User: The target is an RsmE family RNA methyltransferase from Enterococcus.

Target sequence: MQRYFLEVAYQPSEKFELSAEAFHHIVHVMLMKPKDRVYLAFSDQQVLMAEITEITEEKVYLTEIEKEEMEKELPSMITIARGYPKGDKLEWIVQKGTELGAHTFIGFPAKTSVVKWDAKKRKKRQERLIKIAQEAAEQSHRQIAPRVELLDTEKELF

Starting minibinder: NRYFDPGTIIIVLEVKKEKDENGKPYLRYDVRIFIGEKVFRSVYRLPDDEEGREERFKELLRKIIYRGVRLFYLLFNQ

Predicted complex (target, then binder):
Amino acid sequence: MQRYFLEVAYQPSEKFELSAEAFHHIVHVMLMKPKDRVYLAFSDQQVLMAEITEITEEKVYLTEIEKEEMEKELPSMITIARGYPKGDKLEWIVQKGTELGAHTFIGFPAKTSVVKWDAKKRKKRQERLIKIAQEAAEQSHRQIAPRVELLDTEKELF
Amino acid sequence: NRYFDPGTIIIVLEVKKEKDENGKPYLRYDVRIFIGEKVFRSVYRLPDDEEGREERFKELLRKIIYRGVRLFYLLFNQ
């Protein structure tokens, strides 16, 4: 599903419109028609799913179907990879990333990492992070919990 | 391999604790956003103060994720 960026903050409205470059892309590149659906992304980081109601010679008019929060579900498959570092916690990445709608979390030993996890500690930590992801997804009303994978080497990431 | 998957955005975060020129500690986040074969690099610095640490981290993560989504659609919304 296509996404179009608006340089204004979200305001509730019965009608939204797209013009100029978005109009050209919808009408002439994608060949969309009324009842087709797109996402509208606003400057305040809010996203909504909208349905095309009318296409004129210069404008595409849309109505809001459903507002999507960044914390619930993202429109693209987002993978967040985190080096095993000093400082912030992997648990925070998983918890906050799940609230923000990420789909996969990967931990890896960064070149500068001082964290020493053997295979047993890594597996135990991964199981805990998976549980945290499941709980965060439930609390955030997501349909599918993110995946969590802790890697043995940075090379596996690429 | 993972950054070649269509519709996938890979955000790699590396963080380290550093000190500014006055010796005050801060957290440096080195961020790489992979979209297809392209990579976008940025650096963010956050205060290392205990108060508000989680909120500041969540807001940073929100900015990074949103930037990744914007970059994705700028590249493929043609």
């Amino acid at each position: 599903m296509q996404r179009y960026f608006l340089e204004v903050a979200y305001q509730p409205s019965e009608k939204f419109e797209l013009s100029a470059e978005a109009f050209h892309h919808i009408v002439h590149v994608m060949l969309m028609k009324p009842k087709d659906r797109v996402y509208l992304a606003f400057s305040d980081q809010q996203v909504l799913m909208a349905e095309i109601t009318e296409i004129t010679e210069e404008k595409v008019y849309l109505t809001e179907i459903e507002k999507e929060e960044m914390e619930k579900e993202l429109p693209s498959m987002i993978t967040i990879a985190r080096g095993y570092p000093k400082g912030d916690k992997l648990e925070w990445i998983v918890q906050k990333g799940t609230e923000l709608g990420a789909h996969t979390f990967i931990g890896f030993p960064a070149k500068t990492s001082v964290v020493k996890w053997d295979a047993k500690k890594r597996k135990k930590r991964q199981e805990r992070l998976i549980k945290i992801a499941q709980e965060a997804a439930e609390q955030s009303h997501r349909q599918i919990a993110p995946r969590v994978e802790l890697l043995d080497t940075e090379k596996e990431l690429f | 391999n993972r950054y070649f998957d269509p519709g996938t955005i890979i955000i790699v975060l590396e963080v380290k604790k550093e000190k500014d020129e006055n010796g005050k500690p801060y957290l440096r986040y080195d961020v790489r956003i992979f979209i297809g074969e392209k990579v976008f690099r940025s650096v963010y610095r956050l205060p290392d103060d205990e108060e508000g640490r989680e909120e500041r981290f969540k807001e940073l993560l929100r900015k990074i994720i949103y930037r990744g989504v914007r970059l994705f659609y700028l590249l493929f919304n043609q």

Advisor: All structures and outcomes here are inferred by computation, not measured.

User: Do arginine in place of the binder's Lys58 and phenylalanine in place of Tyr66 leave binding better or worse?

Advisor: Neither; predicted binding is about equal. On the binder's helix, arginine keeps the salt bridge to target Glu99, and phenylalanine still rests against target Phe5. The starting design remains the current lead.

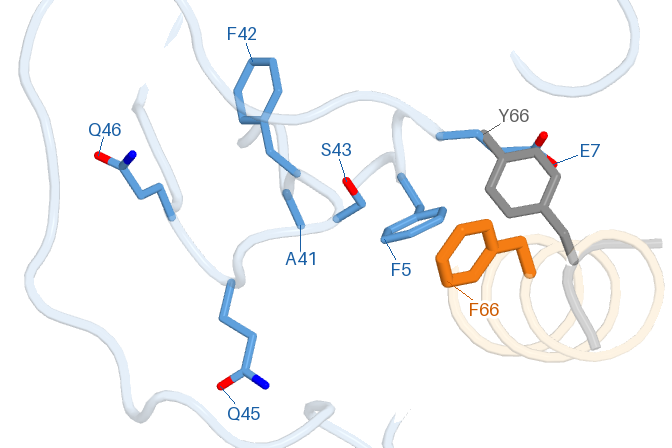
Phenylalanine in place of Tyr66 near target Phe5, with old side chains gray, new ones orange and target residues blue. Only one of the repeated predictions is pictured each time, with dashes for its possible hydrogen bonds; the discussion ignores those that don't recur across predictions.

User: Imagine asparagine in place of Glu14, isoleucine in place of Val15, aspartate in place of Ile65 and isoleucine in place of Gln78. How would affinity compare?

Advisor: Predicted affinity is far lower, and no reliable pose emerges. Ile65 lay against target Ile80 and Leu100, so burying a charge there is a plausible cause.

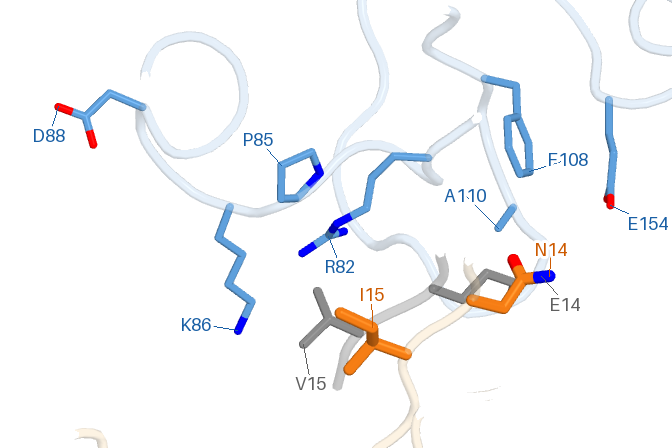
Asparagine 14 and isoleucine 15 near target Arg82 and Glu154.

User: Is binding enhanced by threonine in place of Val15 and tyrosine in place of Phe34?

Advisor: No, it is predicted to be essentially unaltered. Threonine trades packing on target Arg82 for a hydrogen bond, while tyrosine still meets target Phe158.

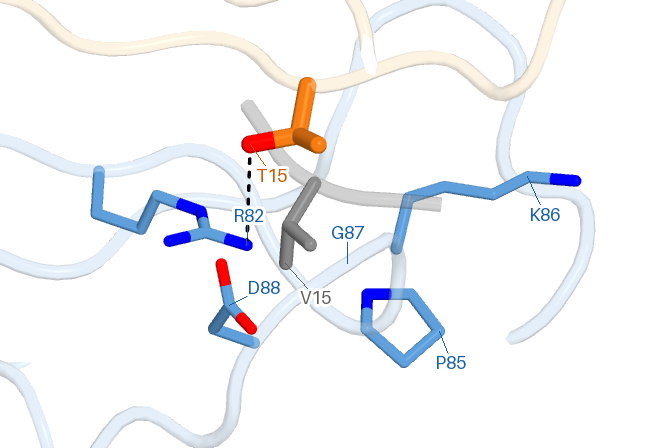
Threonine 15 near target Arg82 and Gly87.

User: How does a candidate with lysine in place of Arg2 and histidine in place of Tyr29 rank?

Advisor: Above the current lead in predicted binding, so both substitutions carry forward. Lysine keeps the salt bridge to target Glu149, and position 29 has no steady contact either way. The benefit may be indirect: binder Asn1 gains hydrogen bonds to the backbone of target Leu157 and Phe158.

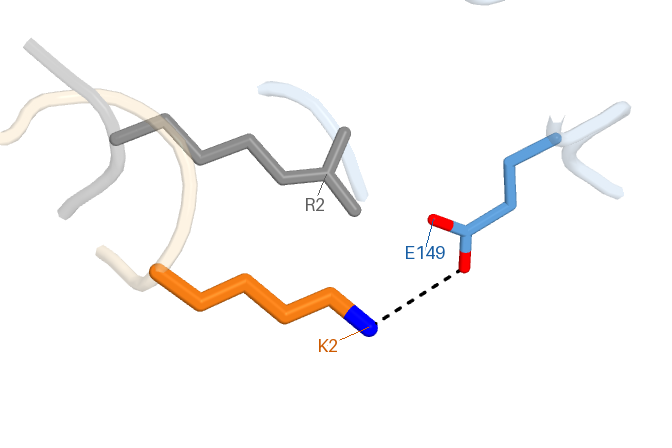
Lysine 2 near target Glu149.

User: What's the likely effect of alanine in place of Thr8, serine in place of Ile10, phenylalanine in place of Arg32 and glutamine in place of Leu61?

Advisor: A large predicted loss. Serine only grazes target Thr79, where isoleucine packed, and glutamine gives up leucine's contacts with target Lys96 and Leu100. Thinner hydrophobic packing may be responsible.

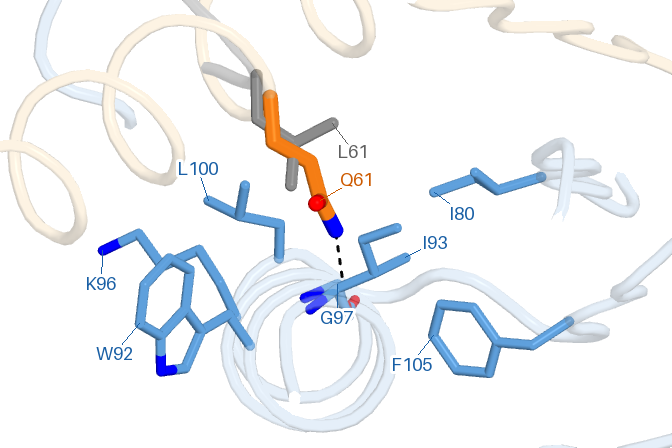
Glutamine 61 near target Ile93, Lys96 and Leu100.

User: Better, worse or tie: tyrosine in place of Ile9, threonine in place of Ile10, tryptophan in place of Leu13 and phenylalanine in place of Val69?

Advisor: Far worse, as modelled. The binder's first strand stays paired with the target's, but position 9 loses target Ser76, and the helix loses contacts with target Glu99 and Leu100. The bulky rings may shift the fit.

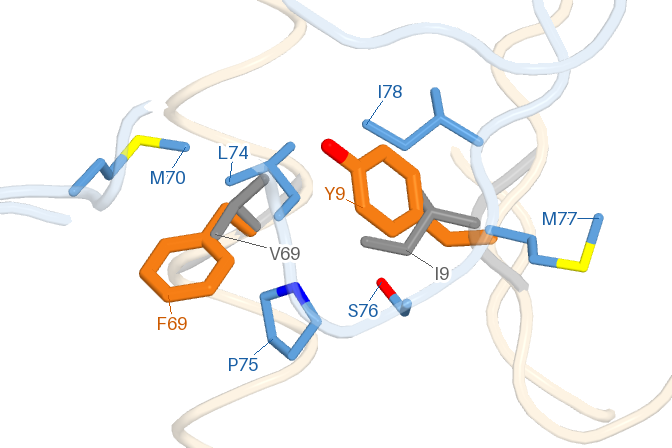
Tyrosine 9 and phenylalanine 69 near target Pro75 and Ile78.

User: Do asparagine in place of Tyr3, leucine in place of Ile11, tryptophan in place of Phe34 and leucine in place of Tyr73 help or hurt?

Advisor: They are predicted to hurt. Tyr3 covered target Ile106, Glu149, Leu151 and Leu157, while Tyr73 met target Arg3, Phe5 and Pro75. Neither replacement holds a steady contact, which probably outweighs Leu11's added packing.

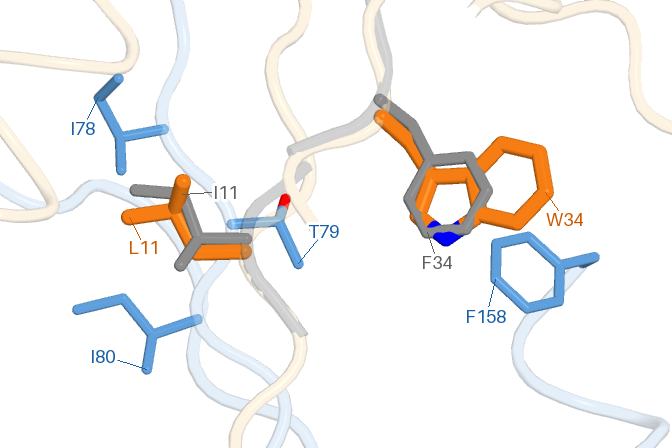
Leucine 11 and tryptophan 34 with target Ile78, Ile80 and Phe158.

User: Imagine valine in place of Tyr3, tyrosine in place of Leu13, glutamine in place of Lys58 and valine in place of Tyr66. How would affinity compare?

Advisor: It is expected to be lower. Of Tyr3's partners, valine reaches only target Leu157, and neutral glutamine cannot keep the salt bridge to target Glu99. Either loss could contribute.

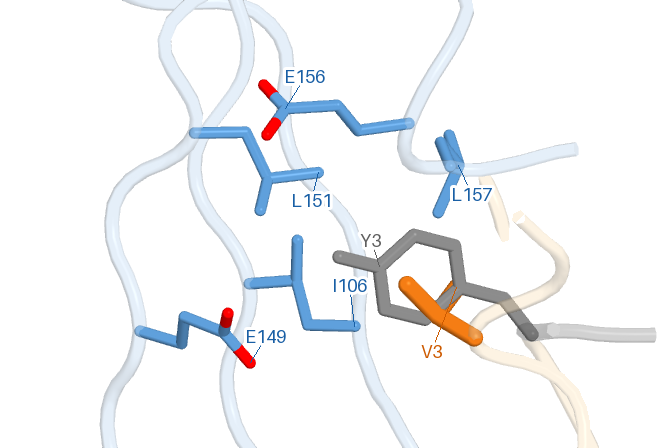
Valine 3 near target Ile106 and Leu157.

User: Is binding enhanced by leucine in place of Gly7, phenylalanine in place of Thr8, glutamate in place of Leu13 and valine in place of Lys58?

Advisor: No, it is greatly diminished in the prediction. Glutamate gains a salt bridge to target Arg82, but valine forfeits the one to target Glu99. Binder Val15, Arg53 and Tyr66 also lose packing, suggesting a wider disturbance.

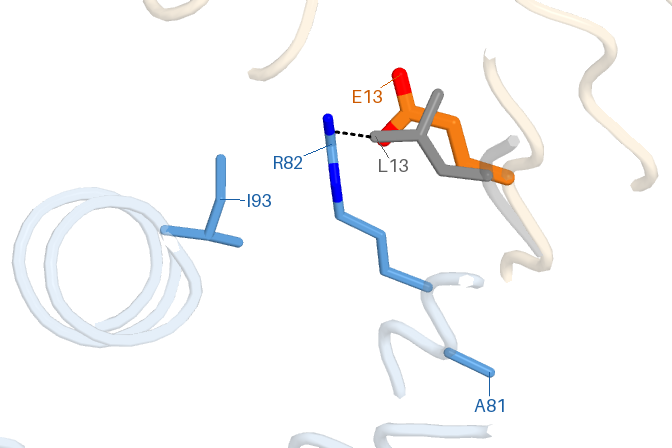
Glutamate 13 near target Arg82.

User: How do tyrosine in place of Phe4, proline in place of Leu13, glutamate in place of Val15 and leucine in place of Glu54 rank?

Advisor: Below the current lead in predicted binding. Proline lacks an amide hydrogen, and Leu13's backbone bonds to target Ala81 and Gly83 vanish. Glu15's new salt bridge to target Lys89 apparently cannot compensate, especially as position 54 loses its own to target Lys96.

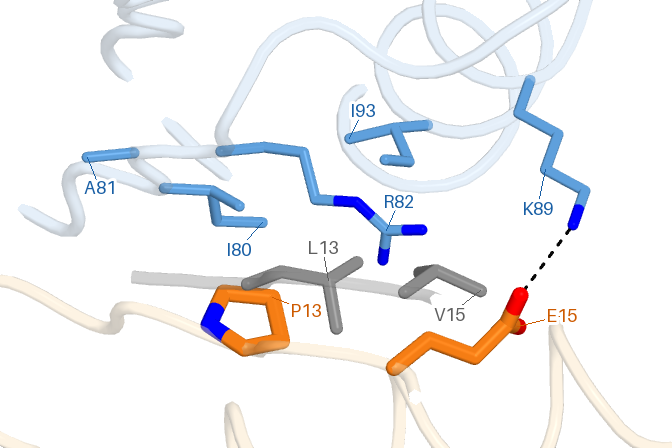
Proline 13 and glutamate 15 near target Ala81 and Lys89.

User: What's the likely effect of lysine in place of Arg53 and glutamine in place of Glu54?

Advisor: No real change is predicted. Position 53 leaves target Trp92 and position 54 loses its salt bridge to target Lys96, so these helix contacts seem dispensable.

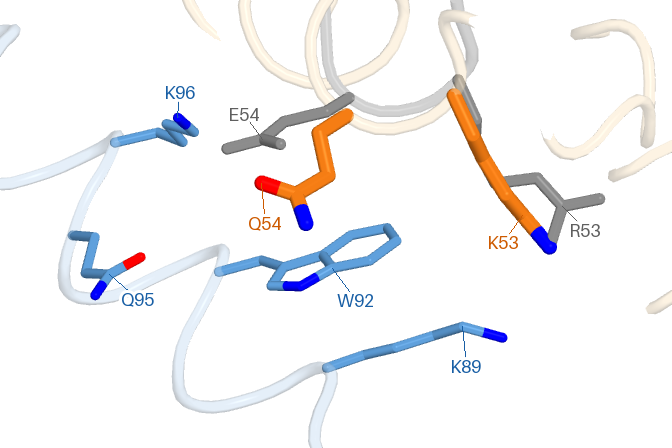
Lysine 53 and glutamine 54 near target Trp92 and Lys96.

User: Better, worse or tie: leucine in place of Asn1, aspartate in place of Glu54, tryptophan in place of Ile65 and isoleucine in place of Asn77?

Advisor: Far worse, by prediction. Hydrogen bonds disappear at both ends of the binder, from Asn1 to target Leu157 and Phe158, and from Asn77 to target Arg3 and His25. Tryptophan reaches more of the target than isoleucine but may crowd the site.

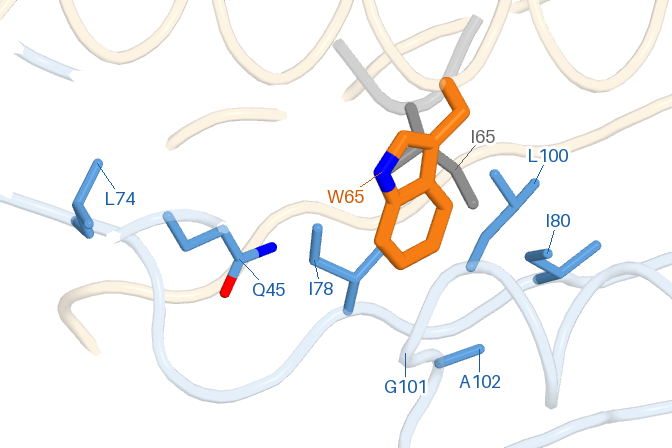
Tryptophan 65 near target Ile78, Ile80 and Leu100.

User: Do valine in place of Ile11 and histidine in place of Tyr66 leave binding better or worse?

Advisor: Neither; modelled binding is about equal. Valine keeps the backbone bonds to target Thr79 and Ala81. Histidine lets go of target Phe5, suggesting that Tyr66's contact is not essential.

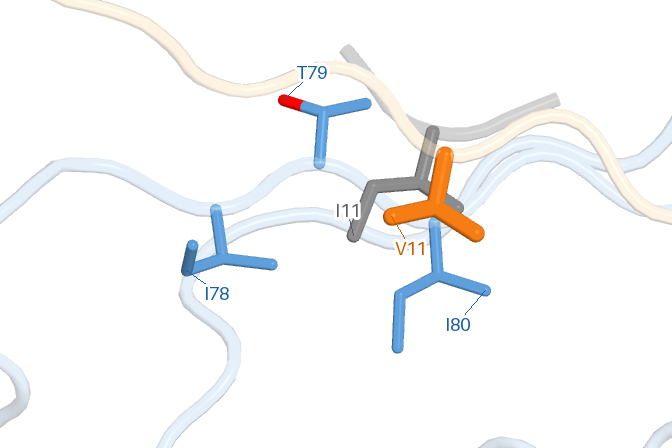
Valine 11 near target Thr79 and Ile80.

User: Imagine tryptophan in place of Tyr3, valine in place of Ile10, isoleucine in place of Val12 and leucine in place of Phe57. How would affinity compare?

Advisor: Predicted affinity is higher, and this candidate becomes the current lead. Tryptophan retains most of tyrosine's packing and hydrogen-bonds to the backbone of target Glu156. Valine keeps target Thr79, isoleucine adds target Leu157, and leucine adds target Trp92. The hydrophobic fit may be closer, though no substitution can be credited alone.

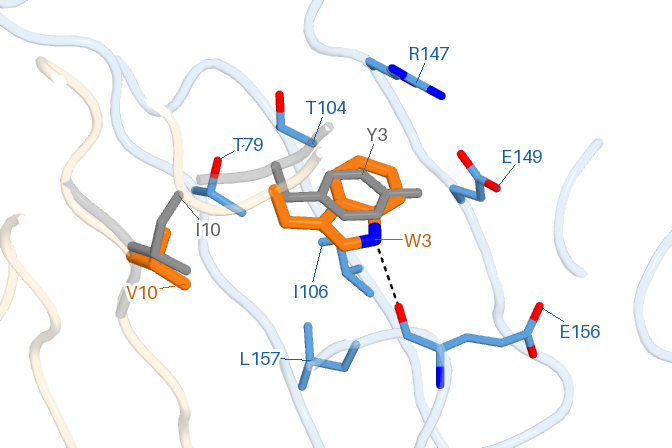
Tryptophan 3 and valine 10 near target Thr79, Ile106 and Glu156.

User: Is binding enhanced by glutamine in place of Glu14, lysine in place of Glu54, isoleucine in place of Leu57 and lysine in place of Asn77?

Advisor: No, computed binding is essentially unaltered. Glutamine removes a like-charge pairing with target Glu154, and Lys77 swaps hydrogen bonds for a salt bridge to target Glu68. Position 54 loses its bridge to target Lys96, so gains and losses may cancel.

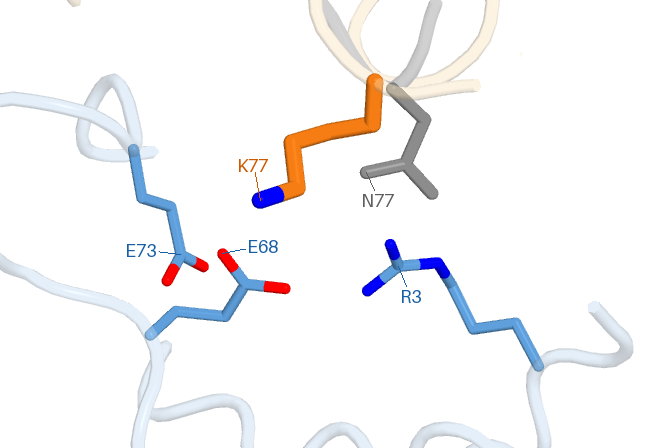
Lysine 77 near target Arg3 and Glu68.

User: How do proline in place of Thr8 and glutamine in place of Glu54 rank?

Advisor: Far below the current lead in predicted binding. Glutamine 54 was tolerated earlier, which points to proline. It still touches target Met77, but may distort the start of the binder's pairing strand.

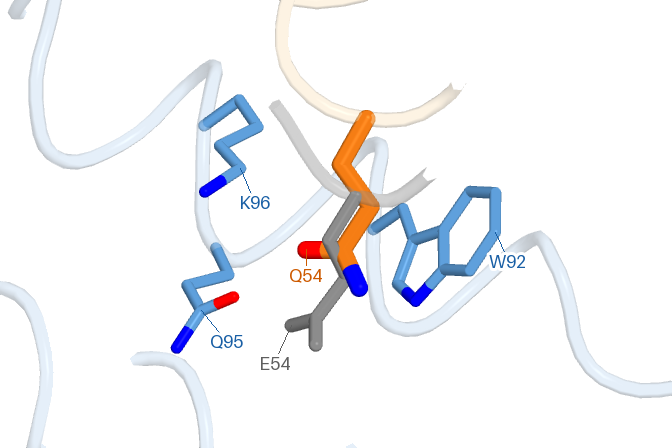
Glutamine 54 near target Trp92 and Lys96.

User: What's the likely effect of asparagine in place of Arg32, tyrosine in place of Phe34, histidine in place of Glu54 and phenylalanine in place of Gln78?

Advisor: A predicted loss, which the contacts explain poorly. Histidine trades the salt bridge to target Lys96 for a hydrogen bond to target Trp92, and the other positions hardly met the target. Elsewhere, binder Arg70 loses its bridge to target Glu7.

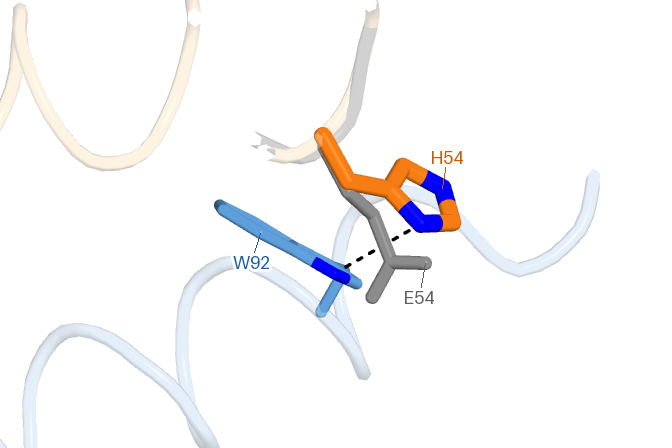
Histidine 54 near target Trp92.

User: Better, worse or tie: valine in place of Trp3 and tryptophan in place of Thr8?

Advisor: Far worse, as predicted binding goes. Valine abandons target Ile106, Glu149 and Glu156 and only brushes target Leu157, probably being too small for this patch. Tryptophan 8 meets target Met77 as threonine did, so its share is unclear.

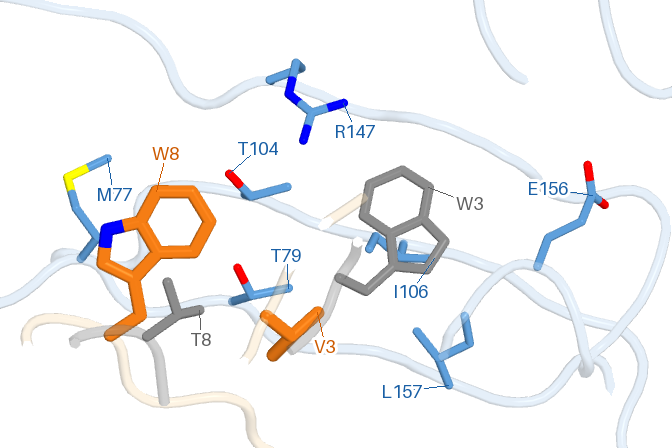
Valine 3 and tryptophan 8 near target Met77, Ile106 and Leu157.

User: Which design comes out best?

Advisor: The one carrying Lys2, Trp3, Val10, Ile12, His29 and Leu57, which has a confidently modelled interface and is predicted to bind far better than the start.

Final sequence: NKWFDPGTIVIILEVKKEKDENGKPYLRHDVRIFIGEKVFRSVYRLPDDEEGREERLKELLRKIIYRGVRLFYLLFNQ

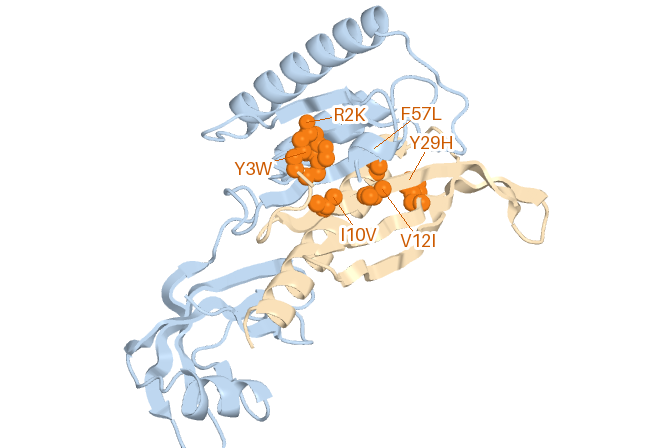
The final complex, with the target pale blue, the binder pale orange and side chains that differ from the start as orange spheres.

User: What does this target want from a binder?

Advisor: The predictions favor a strand whose residues 9, 11 and 13 pair with the target's backbone from Met77 to Gly83, with medium-sized hydrophobic side chains from 9 through 13. They also favor a large aromatic at binder position 3, against target Ile106 and Leu157, and a hydrogen-bonding Asn1.

On the binder's helix, they favor hydrophobic residues at 57, 61 and 65 against target Trp92, Ile93, Leu100 and Ile80, a positive charge at 58 for target Glu99, and probably an aromatic at 73. Positions 15, 53, 54 and 66 tolerate some variation.

The things to avoid are proline in the pairing strand, small residues at 3, a charged or oversized residue at 65, and replacing Thr8 or Leu13. Each appeared only alongside other substitutions, so these warnings remain inferences.